Researcher: The target is the AP complex subunit sigma from Atherinomorphae: MIKFVLMVNQQGQTRLSRYYESVELSRRAALEADAVRCCLSRKKDQCSFVEFKDFKLVYRQYAALIIVVGVSDGENELSIYELIHNFYSGSFR

The starting nanobody, numbered sequentially rather than by an antibody scheme, is: QVQLVESGGGLVQVGGSLRLSCVVSGSIDFFLAMGWYRQAPGKRREMVADIFGGGAIIYAGSVKGRFTISRDNAKKTSYLQMNNVKPEDTGVYYCRLDSDYSYWGQGTQVTVSS

Co-folded model of the target and the binder:
């Protein structure tokens, strides 16, 4: 199950955050900051699956954004990793 | 300037169907997500469905299996197909576009009657 989706720019500003499970509002800013810091501390070509508190994080870094997906234990991380391309930008043309 | 205009709202019987449309106008070439939200009187606005730029879709649990979000990128339009509607689906439905900023429509009323 997808718990949340974050899209953060290179300056650390959140461009999109969506929570699909209950997360207290007071905890969201810290969660977002910790998740982003955790993902950014890894090397760019390292495995993009991380144990994080009581979730797993699957992330992908693009030129303008980092996309971070929080998932429950039952999710296939490789499937979520491939799905991240489907979260990234669309075009109207 | 970017504008979002919802249409398709109205009165629908319990168990019935309704299709909402949201047309994006203005000079905008890309997006991160398009979504549908709803607000009943006295309640907070809640997410109904999100469709992301690359096509990923996430639904609120209360509508999963009953509602379908889709989009037509050439027409800059998102759709919300509402099937098997329930009284708790009553509210104002807003479309949202996340691109360089977050944009909201003015809303369209959906009323489910028994």
């Amino acid at each position: 199950m997808i718990k949340f989706v974050l899209m953060v720019n290179q300056q650390g500003q959140t461009r999109l955050s969506r929570y699909y499970e209950s997360v207290e509002l007071s905890r969201r800013a810290a969660l977002e900051a910790d998740a982003v810091r955790c993902c950014l501390s890894r090397k760019k070509d390292q495995c993009s699956f991380v144990e994080f508190k009581d979730f797993k994080l699957v992330y992908r870094q693009y030129a303008a954004l980092i996309i971070v997906v929080g998932v429950s234990d039952g999710e296939n991380e490789l499937s979520i990793y491939e799905l991240i391309h489907n979260f990234y930008s669309g075009s109207f043309r | 300037q970017v504008q979002l205009v919802e249409s398709g709202g109205g009165l629908v019987q319990v168990g019935g169907s309704l299709r909402l449309s949201c047309v994006v106008s203005g000079s905008i070439d890309f997006f991160l997500a398009m979504g549908w939200y709803r607000q009943a009187p006295g309640k907070r606005r809640e997410m109904v469905a999100d469709i992301f730029g690359g096509g990923a879709i996430i639904y609120a649990g209360s509508v999963k299996g009953r509602f379908t979000i889709s989009r037509d990128n050439a027409k800059k339009t998102s759709y919300l197909q509402m099937n098997n509607v329930k009284p708790e689906d009553t509210g104002v439905y807003y479309c949202r576009l996340d691109s360089d900023y977050s944009y909201w429509g003015q809303g369209t009323q959906v009323t489910v009657s028994s």

Modeller: All structures and binding effects here are computed predictions, not experimental measurements.

Researcher: The first step is G54T+D98T+D100Y. Binder Gly54 hydrogen-bonds backbone to backbone with target Asn86 and Tyr88. Asp98 meets target Leu16 and salt-bridges Arg18, while Asp100 grazes target Arg15. What happens?

Modeller: Computed binding goes down sharply, and no reliable pose emerges. Losing a flexible glycine or the salt bridge could each contribute.

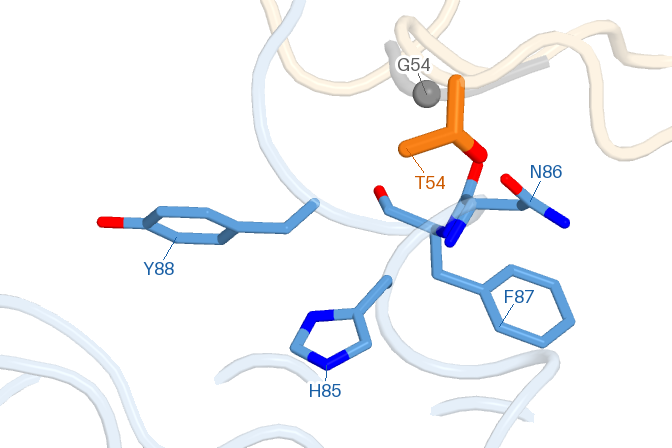
G54T is overlaid on the earlier pose, with the old residue gray, the new orange, and target residues, including Asn86 and Tyr88, blue. Throughout, dashed lines are the polar contacts of just the one model drawn; the description keeps to bonds found in a majority of the models.

Researcher: And F31S+L32I+I58V? Binder Phe31 lies against target Gly90 through Phe92, Leu32 against target Met7, Arg15 and Leu16, and Ile58 against target Ile2, Tyr20 and Phe87.

Modeller: Computed binding goes far down, leaving the placement uncertain. Trimming or reshaping several hydrophobic side chains probably costs too much packing.

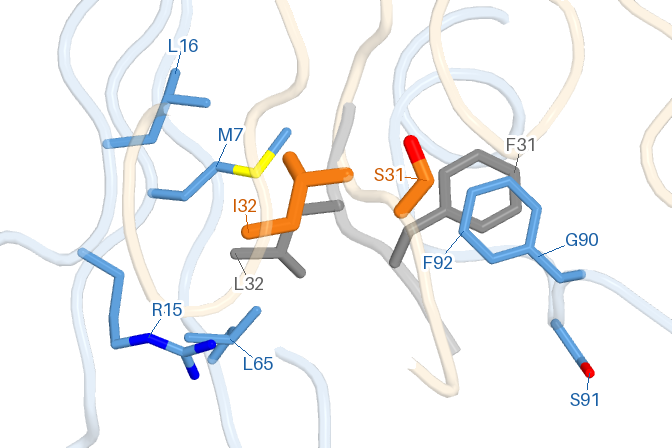
L32I and F31S appear with target Met7, Leu16 and Phe92.

Researcher: What about A56E+L97G+D98W? Binder Ala56 rests on target Asn86 and Phe87, Leu97 brushes target Phe92, and Asp98 pairs with target Arg18.

Modeller: Down goes computed binding, by a lot, with no trustworthy complex. A charge beside target Phe87 may be unwelcome, though no replacement is isolated.

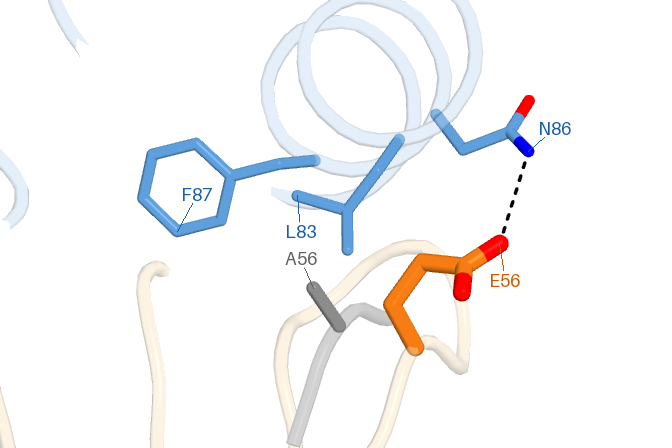
A56E is shown with target Leu83, Asn86 and Phe87.

Researcher: In CDR1, binder Asp29 makes backbone hydrogen bonds with target Ser91 and Phe92. How does D29V fare?

Modeller: Computed binding goes down, so the start remains the running best. Valine loses those bonds and only skims target Phe92 and Arg93, suggesting it suits this loop less well.

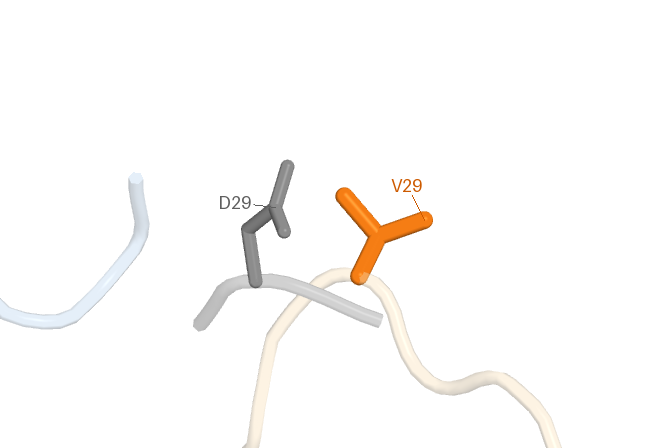
D29V is shown with no target residue near enough to draw.

Researcher: Next is I28V+D29N+R96W. Binder Ile28 touches target Phe92, Asp29 has those backbone bonds, and Arg96 in CDR3 sits against target Arg18.

Modeller: Computed binding goes up, making this the running best. Val28 keeps its contact, Asn29 makes little, and Trp96 lies against target Arg18. Binder Tyr37 and Phe52 also close in on that arginine, although Asp98 loses its salt bridge. Relief of charge repulsion is plausible, but the replacements share the credit.

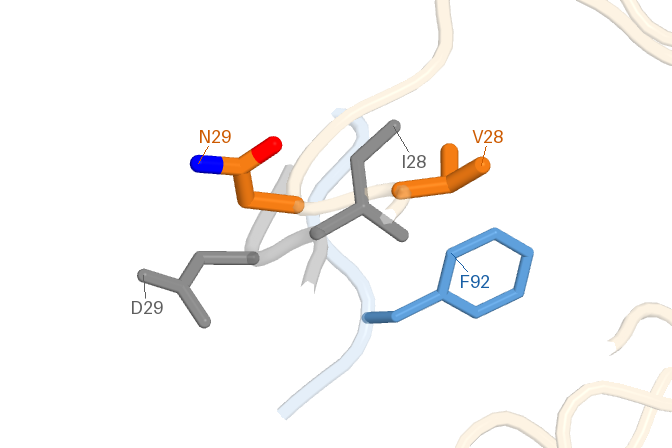
D29N and I28V appear with target Phe92.

Researcher: What does A56P do? Besides its packing, binder Ala56 bonds to the backbone of target Asn86.

Modeller: It sends computed binding steeply down. Proline touches target Leu83, Asn86 and Phe87, but binder positions 55 and 56 both lose their bonds to Asn86. Its rigid ring and missing amide hydrogen likely disrupt the pairing.

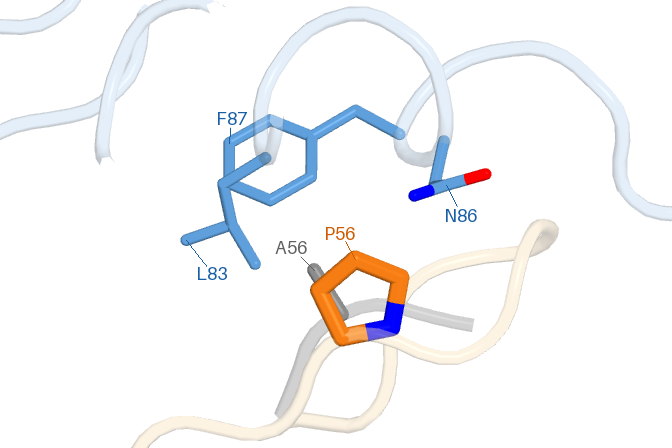
A56P is drawn with target Leu83, Asn86 and Phe87.

Researcher: And L32S+A56Y+I58R? Binder Leu32 covers target Met7 and Leu16, while Ala56 and Ile58 share target Phe87.

Modeller: Computed binding goes down heavily, without a dependable pose. Serine and arginine probably match these hydrophobic surfaces poorly, and tyrosine may be too large.

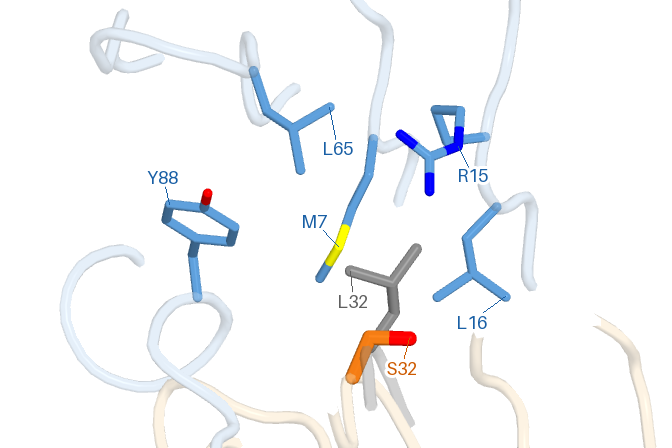
L32S is overlaid on the earlier pose near target Met7, Arg15 and Leu16.

Researcher: Consider N29D+G53S+A56G. Binder Asn29 grazes target Ser91 and Phe92, Gly53 skims the target helix around Phe87, and Ala56 rests on that helix.

Modeller: Computed binding holds about level, and the running best stays. Ser53 hydrogen-bonds to the backbone of target Phe87, Ser89 and Gly90. Gly56 keeps its backbone bond but loses packing, and Asp29 makes little contact. Gains and losses may cancel.

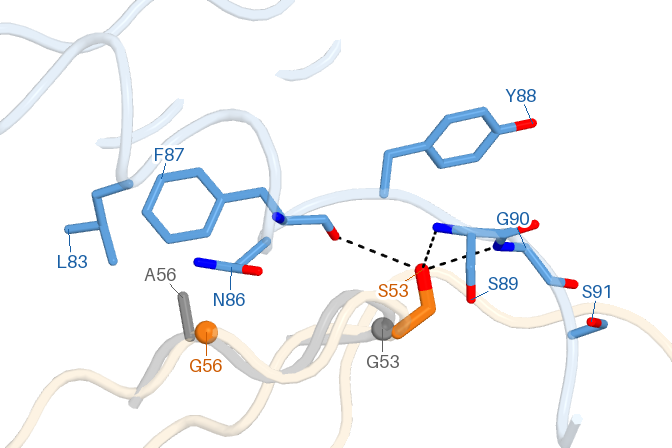
G53S and A56G appear with target Asn86, Phe87, Ser89 and Gly90.

Researcher: What of V28A+F52Q+G54H? Binder Val28 touches target Phe92, and Gly54 bonds to target Asn86 and Phe87. Binder Phe52 spans target Val5, Met7, Leu16, Arg18, Tyr20 and Phe87.

Modeller: Computed binding goes a long way down, and the contacts cannot be trusted. Glutamine in a largely hydrophobic patch is one suspect, and the lost glycine another.

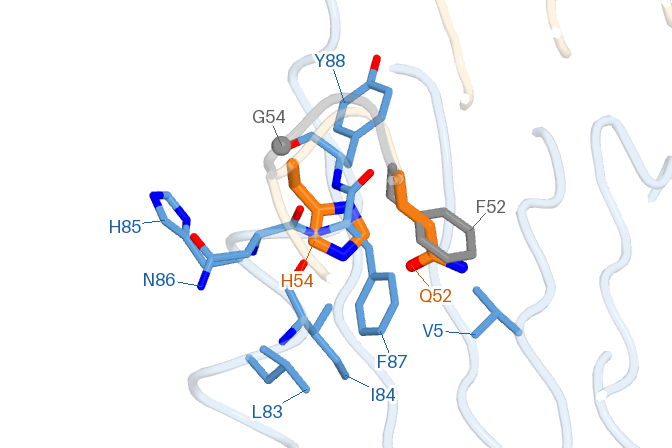
F52Q and G54H are overlaid on the earlier pose near target Val5, Asn86 and Phe87.

Researcher: Then F31E+L32F+G54R? Binder Phe31 meets target Gly90 and Phe92, Leu32 meets target Met7 and Leu16, and Gly54 pairs with the target helix.

Modeller: This step takes computed binding far down, with no settled pose. New charges and extra bulk may both disturb close packing.

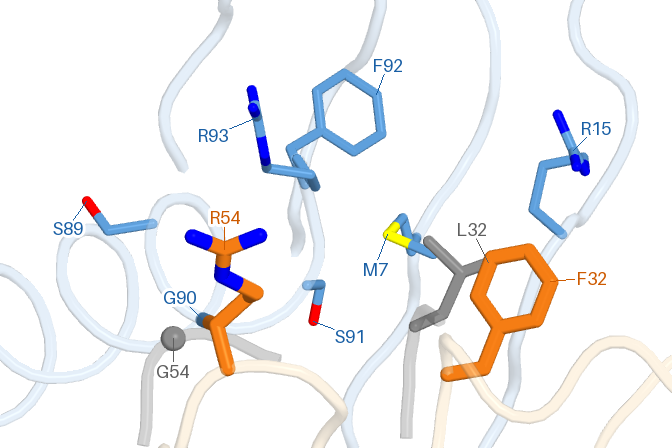
G54R and L32F appear with target Met7, Arg15 and Phe92.

Researcher: How about G54N+A56R+W96R? Binder Gly54 and Ala56 bond to target Asn86, and Trp96 lies on target Arg18.

Modeller: Computed binding goes down sharply, and the pose is unresolved. The replacements may crowd CDR2 while restoring repulsion with target Arg18.

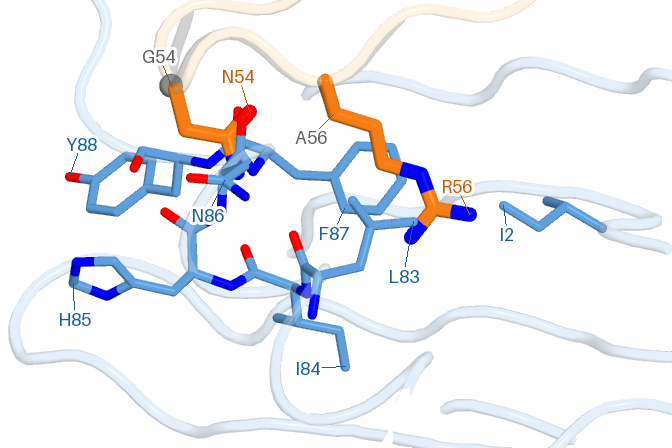
A56R and G54N are overlaid on the earlier pose near target Leu83, Asn86 and Phe87.

Researcher: And F30N+F52L+G53W? Binder Phe30 and Gly53 lightly touch the target around Gly90, while Phe52 has its broad patch.

Modeller: Computed binding goes down by a wide margin, with no credible placement. Tryptophan may not fit where glycine sits, but its effect cannot be separated.

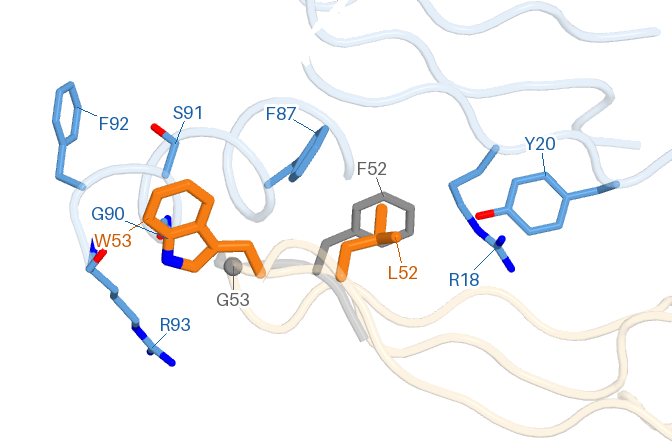
F52L and G53W appear with target Arg18, Tyr20 and Phe87.

Researcher: What about N29D alone, where binder Asn29 hardly reaches target Ser91 and Phe92?

Modeller: Computed binding goes up. The restored aspartate bonds to the backbone of target Phe92 and salt-bridges Arg93, so its charge likely helps. Binder Gly54 also gains a backbone bond to target Tyr88. The running best is now the start plus I28V+R96W.

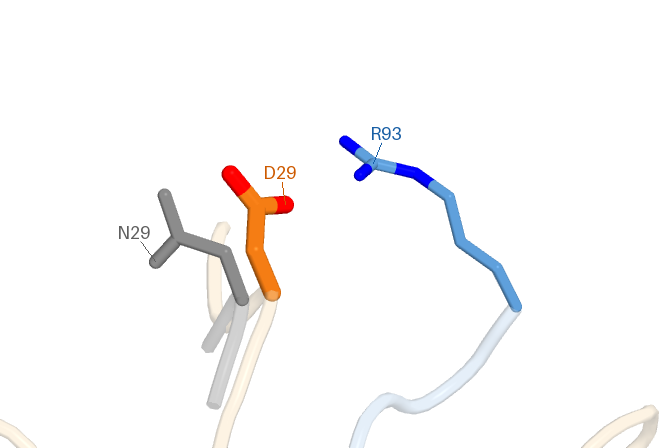
N29D is shown with target Arg93.

Researcher: And F52L alone? Binder Phe52 still reaches from target Val5 and Phe87 to Arg18 and Tyr20.

Modeller: Computed binding goes down steeply. Leucine retains only target Val5 and Phe87, the pose shifts, and CDR1 loses contacts with target Gly90 and Phe92. In this setting, the ring seems to steady the arrangement.

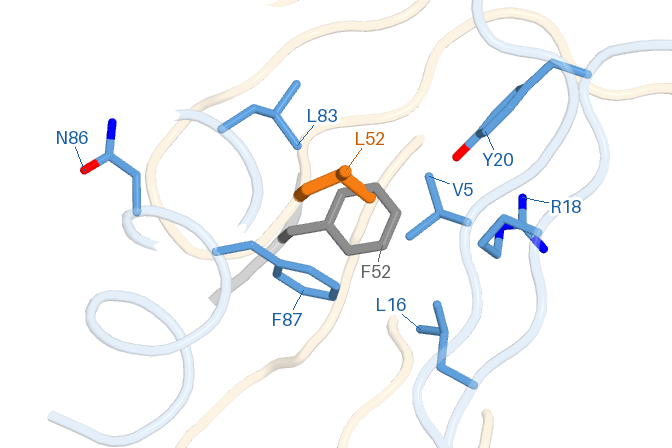
F52L is drawn with target Val5, Leu16, Arg18 and Phe87.

Researcher: Next comes V28I+F52L+D98V. Binder Val28 touches target Phe92, Phe52 covers the same patch, and Asp98 rests on target Leu16.

Modeller: Computed binding goes far down, with no reliable complex. The other replacements apparently fail to make up for the missing ring.

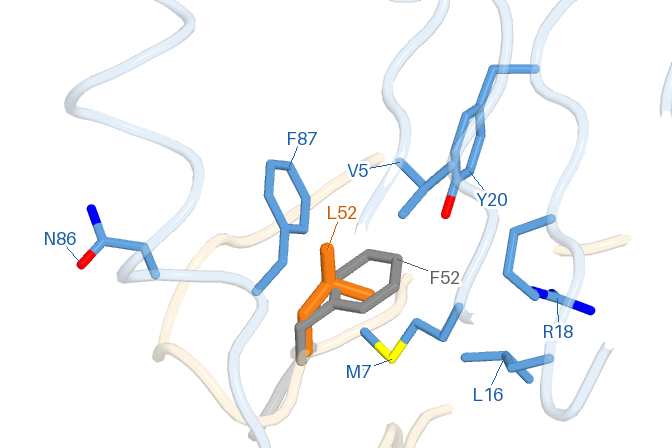
F52L is overlaid on the earlier pose near target Val5, Met7 and Phe87.

Researcher: What follows from V28I+G55H+S99E? Binder Val28 meets target Phe92, while the backbones of Gly55 and Ser99 bond to target Asn86 and Arg15, respectively.

Modeller: Computed binding goes down greatly, and no pose is convincing. Histidine might strain the glycine-rich CDR2 turn, though the cause is not isolated.

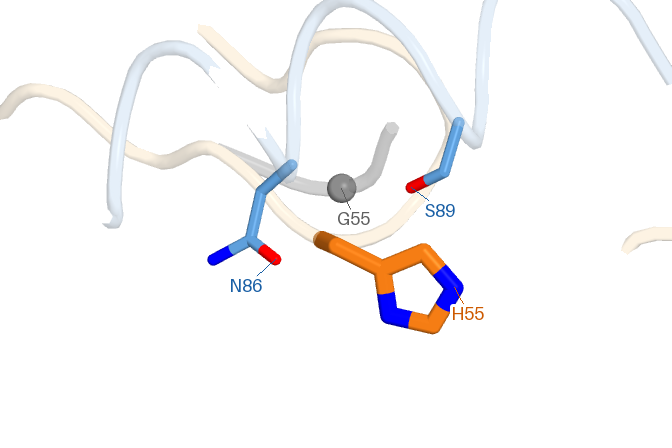
G55H appears with target Asn86 and Ser89.

Researcher: How does W96D fare, replacing the binder tryptophan that lies against target Arg18?

Modeller: Computed binding goes down. Asp96 salt-bridges target Arg18, and binder Asp100 pairs with target Arg15, but binder Tyr37 and Phe52 lose their hold on Arg18. The new charge pairs seem not to repay that loss.

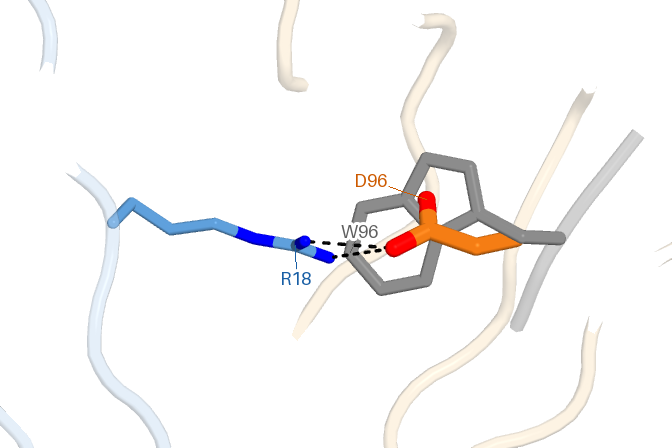
W96D is shown with target Arg18.

Researcher: And G54T by itself? Binder Gly54 bonds to the backbone of target Asn86 and Tyr88.

Modeller: That alone drives computed binding far down, leaving no dependable pose. The turn probably needs glycine's small size or unusual backbone angles, consistent with every other step that replaces it.

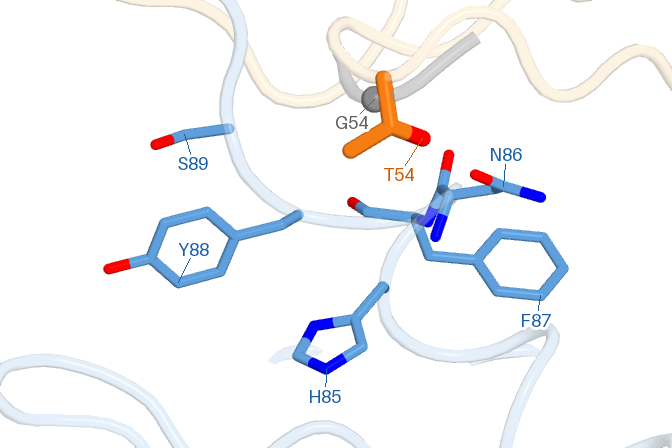
G54T is overlaid on the earlier pose near target Asn86, Phe87 and Tyr88.

Researcher: What about F52L+W96D+D98V? Binder Phe52 covers its broad patch, Trp96 touches target Arg18, and Asp98 touches target Leu16.

Modeller: Computed binding goes up, giving a new running best in a shifted pose. Leu52 meets target Val5 and Phe87, Asp96 salt-bridges target Arg18, and Val98 rests on target Leu16. Binder Ala33 and Met47 gain packing against that arginine, while CDR1 gives up bonds to target Gly90 and Phe92.

Both F52L and W96D lower computed binding alone, and the contacts do not fully explain the reversal. Perhaps moving the acid from position 98 to 96, with valine beside the target's leucine, suits the shifted pose.

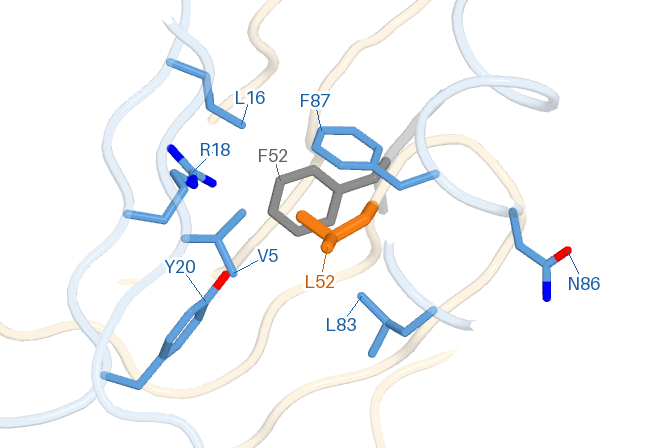
F52L appears with target Val5, Leu16, Arg18 and Phe87.

Researcher: Which design is best overall?

Modeller: The one carrying I28V+F52L+R96D+D98V relative to the start. Its computed binding is far higher, and its interface is confidently predicted: QVQLVESGGGLVQVGGSLRLSCVVSGSVDFFLAMGWYRQAPGKRREMVADILGGGAIIYAGSVKGRFTISRDNAKKTSYLQMNNVKPEDTGVYYCDLVSDYSYWGQGTQVTVSS

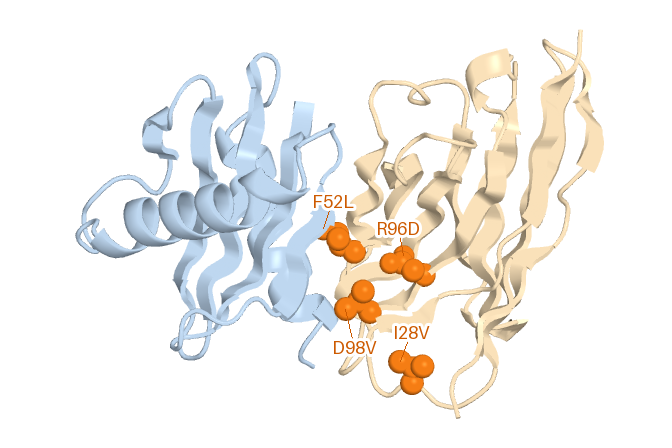
The final complex shows the target in pale blue and the binder in pale orange, with side chains that differ from the start as orange spheres.

Researcher: What does this target want from a binder?

Modeller: The predictions favor surrounding target Arg18 with acids and packing, here from binder Asp50, Asp96, Tyr37, Ala33 and Met47. Nearby they favor hydrophobic side chains: Leu32 on target Met7, Leu16 and Phe92, Val98 on target Leu16, Leu52 on target Val5 and Phe87, and Ile58 on target Ile2 and Tyr20. Binder Ala56 adds a small contact with target Leu83, and framework Arg44 pairs with target Glu24.

In the earlier pose, they favor aspartate at binder position 29 and disfavor replacing Gly54, putting proline at 56 and, probably, facing target Arg18 with another arginine. Binder positions 52, 96 and 98 are best judged together, since leucine at 52 and aspartate at 96 are favored only when combined with each other and valine at 98.